# Mutating a minibinder against a VOC family protein

The target is a VOC family protein from the Terrabacteria group.

Target sequence: MKFEHTAYNVPQPDRQAAWYIAHLGMVMIRLGGGPTNIHFVGEPGGRFVLEFYNNPNGPLPDYAGISVWTQHVAFTSADLKADRDRLVAAGGKADGDLITLPSGDATVFVRDPWGLAIQLIQRLKPLV

The starting binder has 64 residues in three helices: SKALKEVAEALLELYKNIDSMSDEEYEKVRKKLEKAKKKFYKNGEYTEKTEELLLKALQEFPKQ

Predicted structure:
Amino acid sequence: MKFEHTAYNVPQPDRQAAWYIAHLGMVMIRLGGGPTNIHFVGEPGGRFVLEFYNNPNGPLPDYAGISVWTQHVAFTSADLKADRDRLVAAGGKADGDLITLPSGDATVFVRDPWGLAIQLIQRLKPLV
Amino acid sequence: SKALKEVAEALLELYKNIDSMSDEEYEKVRKKLEKAKKKFYKNGEYTEKTEELLLKALQEFPKQ
């Protein structure tokens, strides 16, 4: 078996997917659609896939009410302040200040326009 | 193909206006996109190759 995706039940899957494509360098893995308006975005080549859908089998979570320490998706950044400010200008919302982790890595959190926590992480040594 | 072009146009409208789009404007684009997708799948215009070409073309949009 192989890891494929993580999933998020959201009100506007196509709109949210488009925001990640436009601002976080993701690509559409398949043409979205169907009864749940399912969309998959990931890196070119199909790695690190996020699934957005509107699925009535589950509730729509209040993502903005979930702590950034409980749930987030992480992207690497070469300039945390510039990337945070750019995402806020794109309709995101800053959540806290720049932090130095015990590892020495630097991080800052920003929420997308639907409240999903994004970690921007600047690593001393790449994770992958 | 006409349905493929309509899908591409609706997706590009969504991407181009993603930061400025009102909820009302989004609903109009979403309906256009769903209508175009239905035509794309039902008219036999869908193939794995046509989808691949569409997705490759769309990948270049965010880099401009």

The site includes a target helix bearing D14, R15, A18, W19, I21 and H23, and a loop running from V27 to G33, with Q12, H39 and A90 nearby. All structures and binding effects here are computed predictions, not experimental measurements. Each mutant is built on the running best, initially the starting binder, and compared with it.

## 1. D19A

Binder D19, in the loop after helix 1, hydrogen-bonds to target H23 and touches target A90. Alanine is disfavored by the calculation. It rests against target W19 instead, and the binder shifts, bringing its Y15 to target M28 and H39. The aspartate's hydrogen bond may help position the binder.

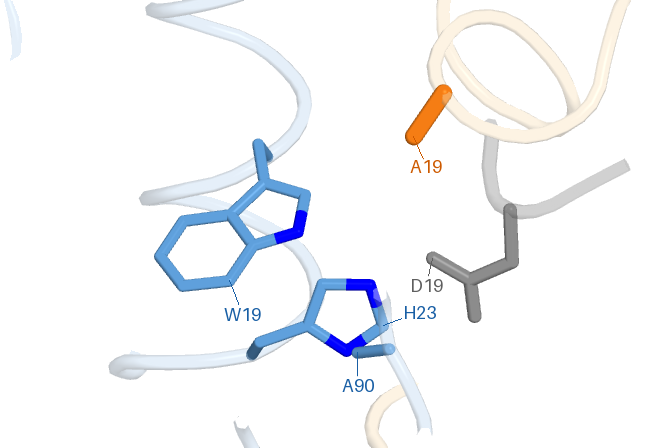
D19A near target W19, H23 and A90, with the old side chain gray, the new one orange and target residues blue. Throughout, dashed lines are the polar contacts of just the one model drawn; the text follows the consensus of the predictions, so the two can differ.

## 2. Y15Q

In binder helix 1, Y15 lies against target A18 and I21. Glutamine gives a predicted gain and enters the running best. It keeps both contacts, while binder K37 gains hydrogen bonds to target H39 and the target L31 backbone. Removing the bulky ring may let the binder settle more comfortably.

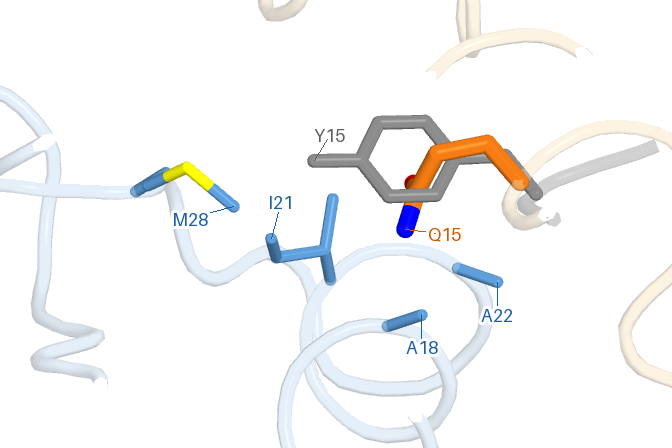
Y15Q beside target A18, I21, A22 and M28.

## 3. D19Q

Glutamine replaces binder D19, the partner of target H23 and A90. The predicted loss is large, and no reliable binding arrangement emerges. Together with the alanine result, this suggests a need for aspartate's short reach, its charge, or both.

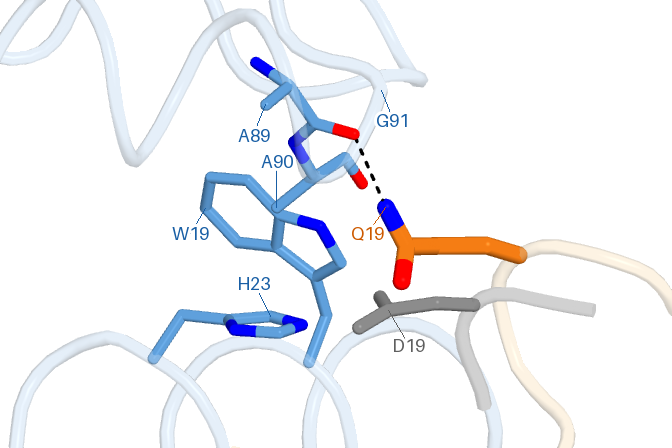
D19Q with target W19, H23 and A90.

## 4. L55I

Binder L55, in helix 3, contacts target M28 and R30. Isoleucine is predicted to be tolerated, with no clear advantage, so leucine stays. The new side chain also reaches target I29, but binder V7 and K37 lose contact with target L31. Gains and losses may cancel.

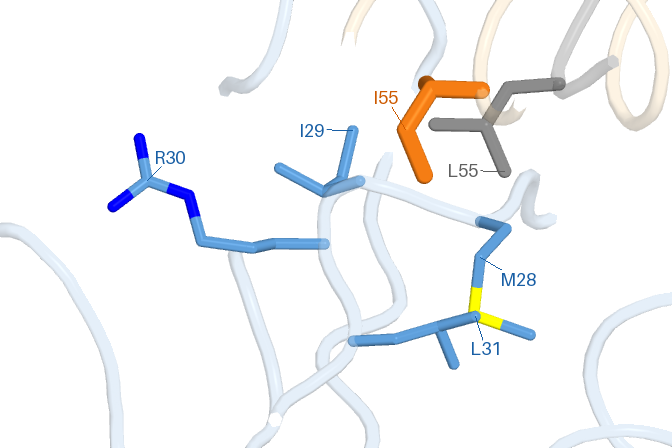
L55I along target M28, I29, R30 and L31.

## 5. I18T

The binder's loop residue I18 nestles against target R15, A18 and W19. With threonine, the mutant is predicted to bind worse. T18 hydrogen-bonds with target R15 and still touches the other two, but binder D19 loses its bond to target H23. The new polar contacts seem a poor exchange for isoleucine's hydrophobic surface.

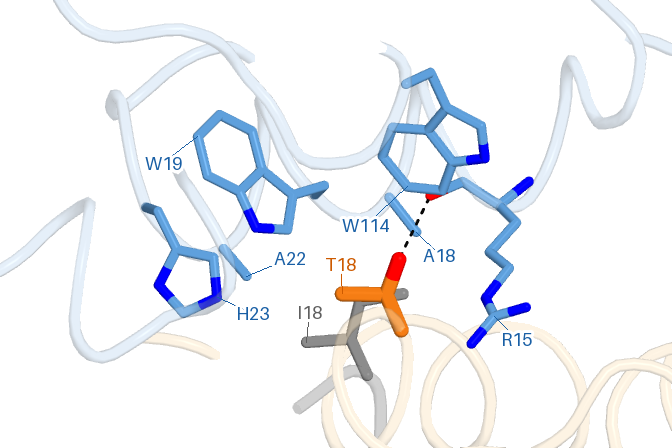
I18T among target R15, A18, W19 and H23.

## 6. I18W

Tryptophan takes the place of binder I18 against target R15, A18 and W19. It is computed to be highly unfavorable, and the binder cannot be placed with confidence. Since smaller, polar threonine also loses, this spot probably suits a medium-sized hydrophobic group.

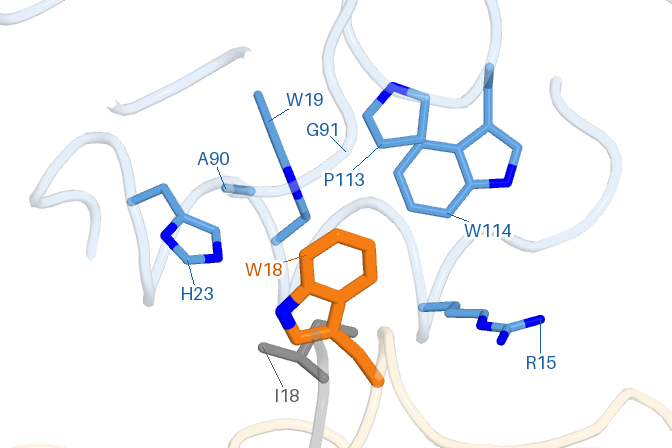
I18W near target R15, W19, H23 and W114.

## 7. K42D

Binder K42, in helix 2, has no persistent contact with the target. Aspartate is favored by the calculation and joins Q15 in the running best. It makes no lasting contact either, so the contacts do not explain the gain.

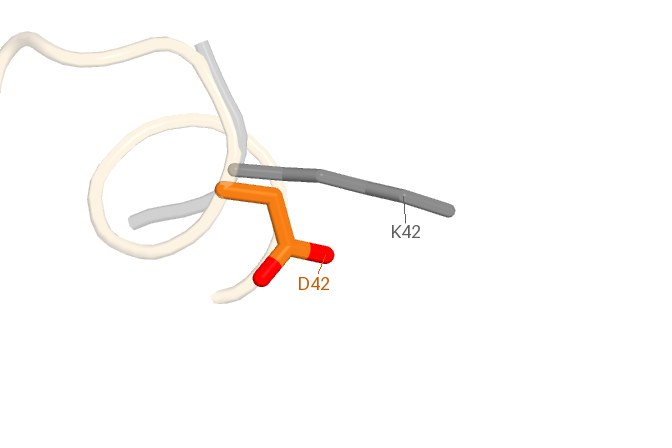
K42D, with no target residue near enough to draw.

## 8. K37N

From binder helix 2, K37 lies along target L31 and G32, hydrogen-bonding to the L31 backbone and to target H39. Asparagine is predicted to be severely damaging. Its only contact is a hydrogen bond to the target G32 backbone, and binder Q15 and Y41 lose target A18 and L31, respectively. Lysine's long chain and terminal amine probably allow it to engage loop and strand together.

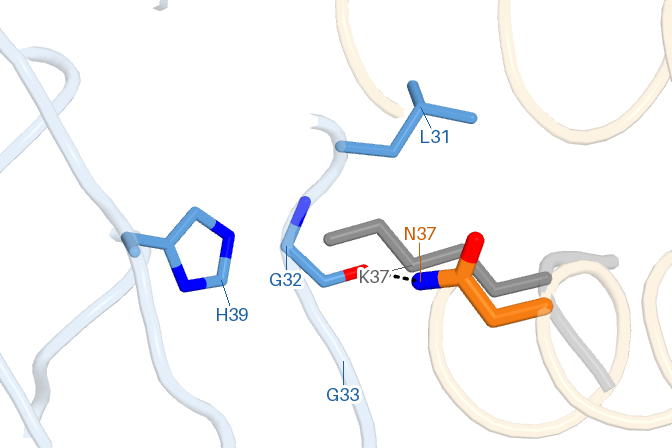
K37N beside target L31, G32, G33 and H39.

## 9. E34D and K37Q

Binder E34 has no stable target partner, whereas K37 engages target L31, G32 and H39. Mutating both brings a large predicted loss. Binder D34 stays unengaged, and Q37 bonds only to the target G32 backbone. The resemblance to K37N points toward the missing lysine, although E34D may contribute.

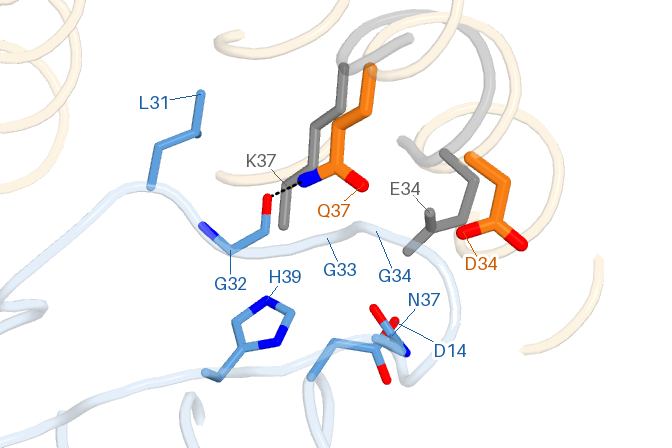
E34D and K37Q with target D14, L31, G32 and H39.

## 10. L55I

Isoleucine again replaces binder L55 against target M28 and R30, now with D42 present. This time it is computed to be unfavorable. It adds target I29 as before, binder V7 again leaves target L31, and binder Q15 and K37 lose hydrogen bonds to the target backbone. Branching near the main chain may disturb the wider fit, which would explain why neither background benefits.

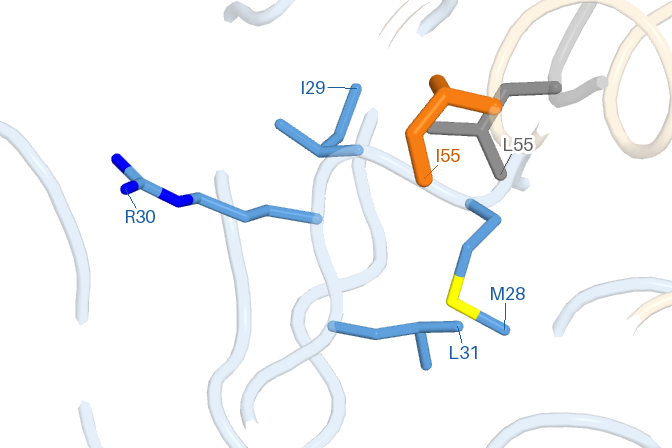
L55I next to target M28, I29, R30 and L31.

## 11. D23G and Y26D

Early in binder helix 2, D23 forms a salt bridge with target R15, while Y26 covers target Q12, D14 and R15 and hydrogen-bonds to D14. The double mutant is strongly disfavored by the calculation, which finds no dependable complex. Glycine removes the salt bridge, and aspartate may be repelled by target D14, but their effects cannot be separated.

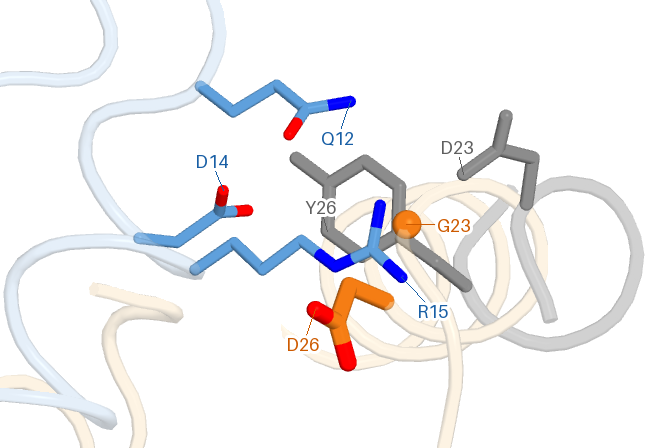
D23G and Y26D laid onto the earlier design's pose, with target Q12, D14 and R15.

## 12. Q59N and P62A

Near the end of binder helix 3, Q59 touches target V27, and P62 has no consistent partner. The pair is predicted to be advantageous, and both mutations pass into the running best. N59 retains V27 and hydrogen-bonds to the target M28 backbone, binder L58 now meets M28, and A62 just grazes target I21. The new bond, a more regular helix without proline, or both could be responsible.

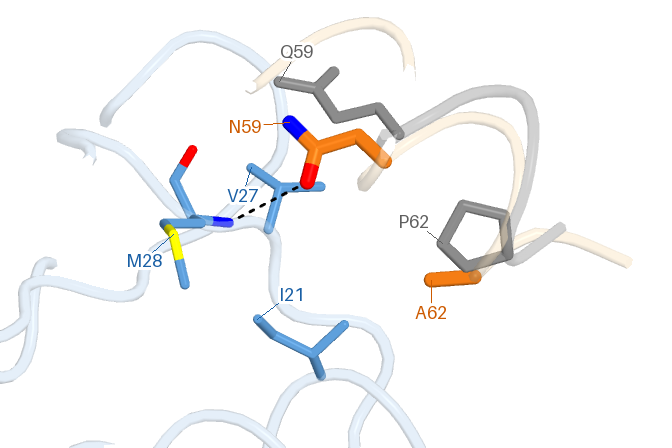
Q59N and P62A near target I21, V27 and M28.

## 13. Q15I

Binder Q15 contacts target A18 and I21 and hydrogen-bonds to the A18 backbone. Isoleucine is computed to be roughly neutral, so glutamine remains. I15 keeps both contacts without the hydrogen bond. Being smaller than tyrosine may therefore matter more here than being polar.

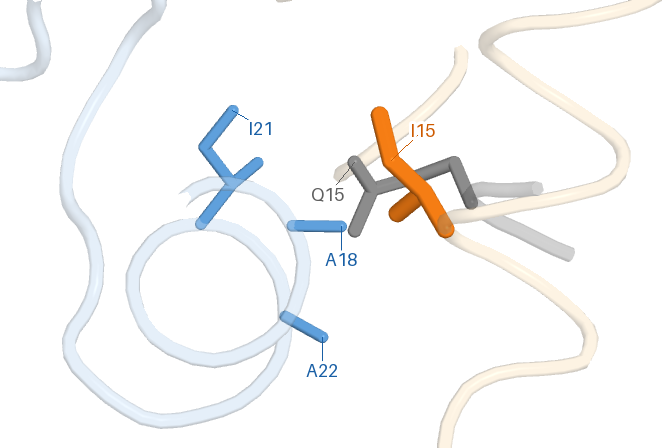
Q15I facing target A18, I21 and A22.

## 14. K37Q and Y41F

Binder K37 and Y41 both flank target L31 and G32. The lysine hydrogen-bonds to target H39 and the L31 backbone, the tyrosine to the G32 backbone. This mutant is predicted to bind much worse. Q37 bonds only to the G32 backbone, and F41, lacking the hydroxyl, has no lasting contact. Either mutation could loosen the hold on the loop.

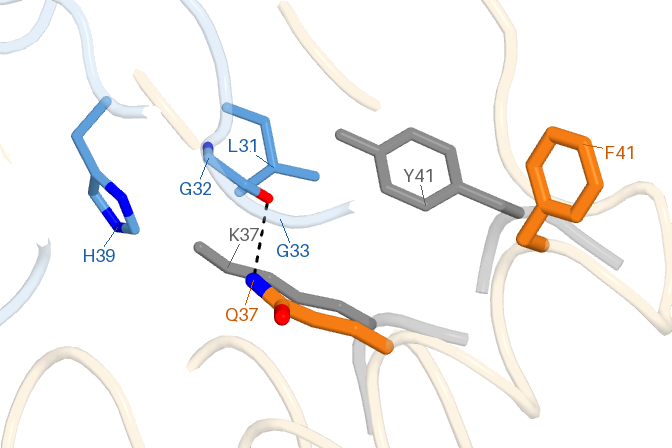
K37Q and Y41F around target L31, G32, G33 and H39.

## 15. E51D and L58V

In binder helix 3, E51 rests on target R30 and L31 and hydrogen-bonds to the L31 backbone, while L58 touches target M28. Shortening both produces a large predicted loss. Neither new residue maintains a target contact. The chemistry is conserved, so lost reach is the likely cause, though each mutation's share is unknown.

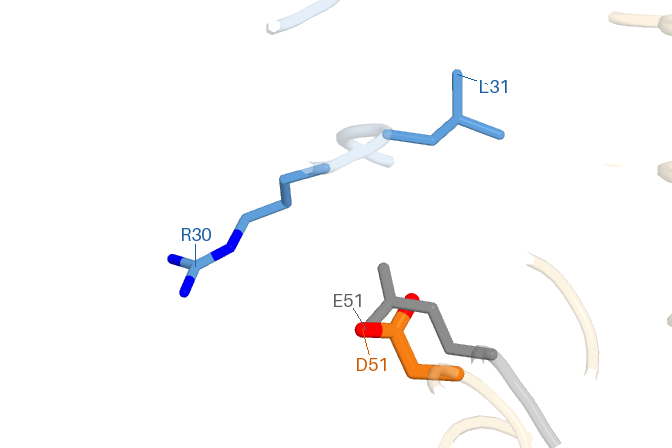
E51D beside target R30 and L31.

## 16. K37Q and F40Y

Binder F40 leans on target L31, and K37 spans target L31, G32 and H39. The combination is predicted to be very damaging. Y40 still touches L31, while Q37 is again left with the G32 backbone alone. Losing lysine is the likelier cause, but F40Y is not tested separately.

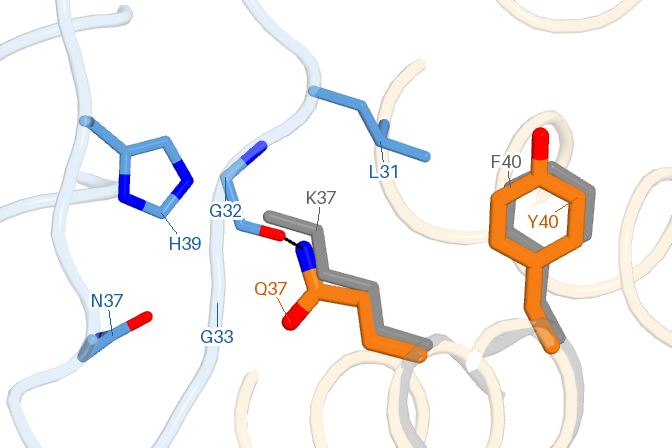
K37Q and F40Y with target L31, G32, N37 and H39.

## 17. L14I

Binder L14, in helix 1, sits against target D14 and A18. Isoleucine is heavily disfavored by the calculation. It keeps only D14, and neighboring binder Q15 loses target I21 and its bond to the A18 backbone. As the two side chains are isomers, shape probably matters here beyond hydrophobicity.

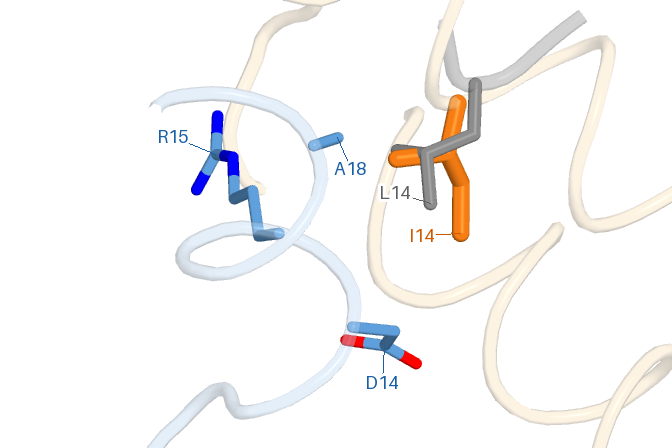
L14I beside target D14, R15 and A18.

## The final design

The overall best is mutant 12, carrying Y15Q, K42D, Q59N and P62A. It is predicted to bind far better than the starting binder, and its interface is modelled with confidence.

Final sequence: SKALKEVAEALLELQKNIDSMSDEEYEKVRKKLEKAKKKFYDNGEYTEKTEELLLKALNEFAKQ

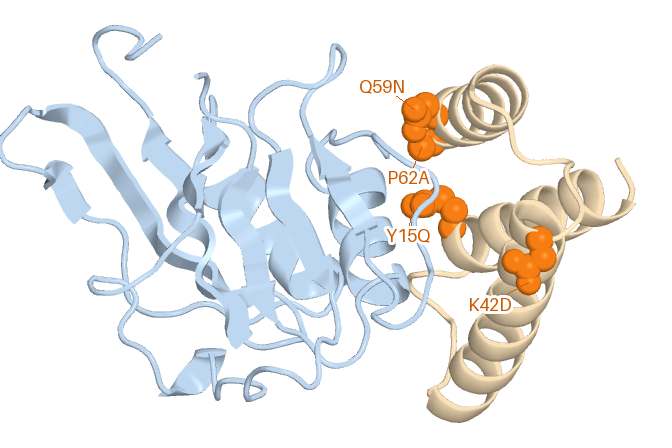
The final complex, with the target pale blue, the binder pale orange and side chains that differ from the start as orange spheres.

## What this target wants from a binder

At the target loop, the predictions favor surrounding L31 with binder V7, F40, Y41 and L54 while hydrogen-bonding to the loop's backbone through K37, Y41, E51 and N59. Lysine at 37 has the most support, since every mutant lacking it suffers a large predicted loss. Binder leucines 11, 55 and 58 cover target M28.

At the target helix, the predictions favor leucine at binder position 14, glutamine or isoleucine at 15, a medium hydrophobic side chain at 18, and aspartate at 19 facing target H23. Binder D23 and Y26, tested only together, supply a salt bridge to target R15 and a hydrogen bond to target D14. Away from the interface, aspartate is favored over lysine at binder position 42, for unclear reasons.

The calculations argue against shortening binder E51 and L58 together, placing threonine or tryptophan at 18, and treating isoleucine as equivalent to leucine, especially at 14. An added contact is not reliably a predicted gain when existing ones are lost along the way.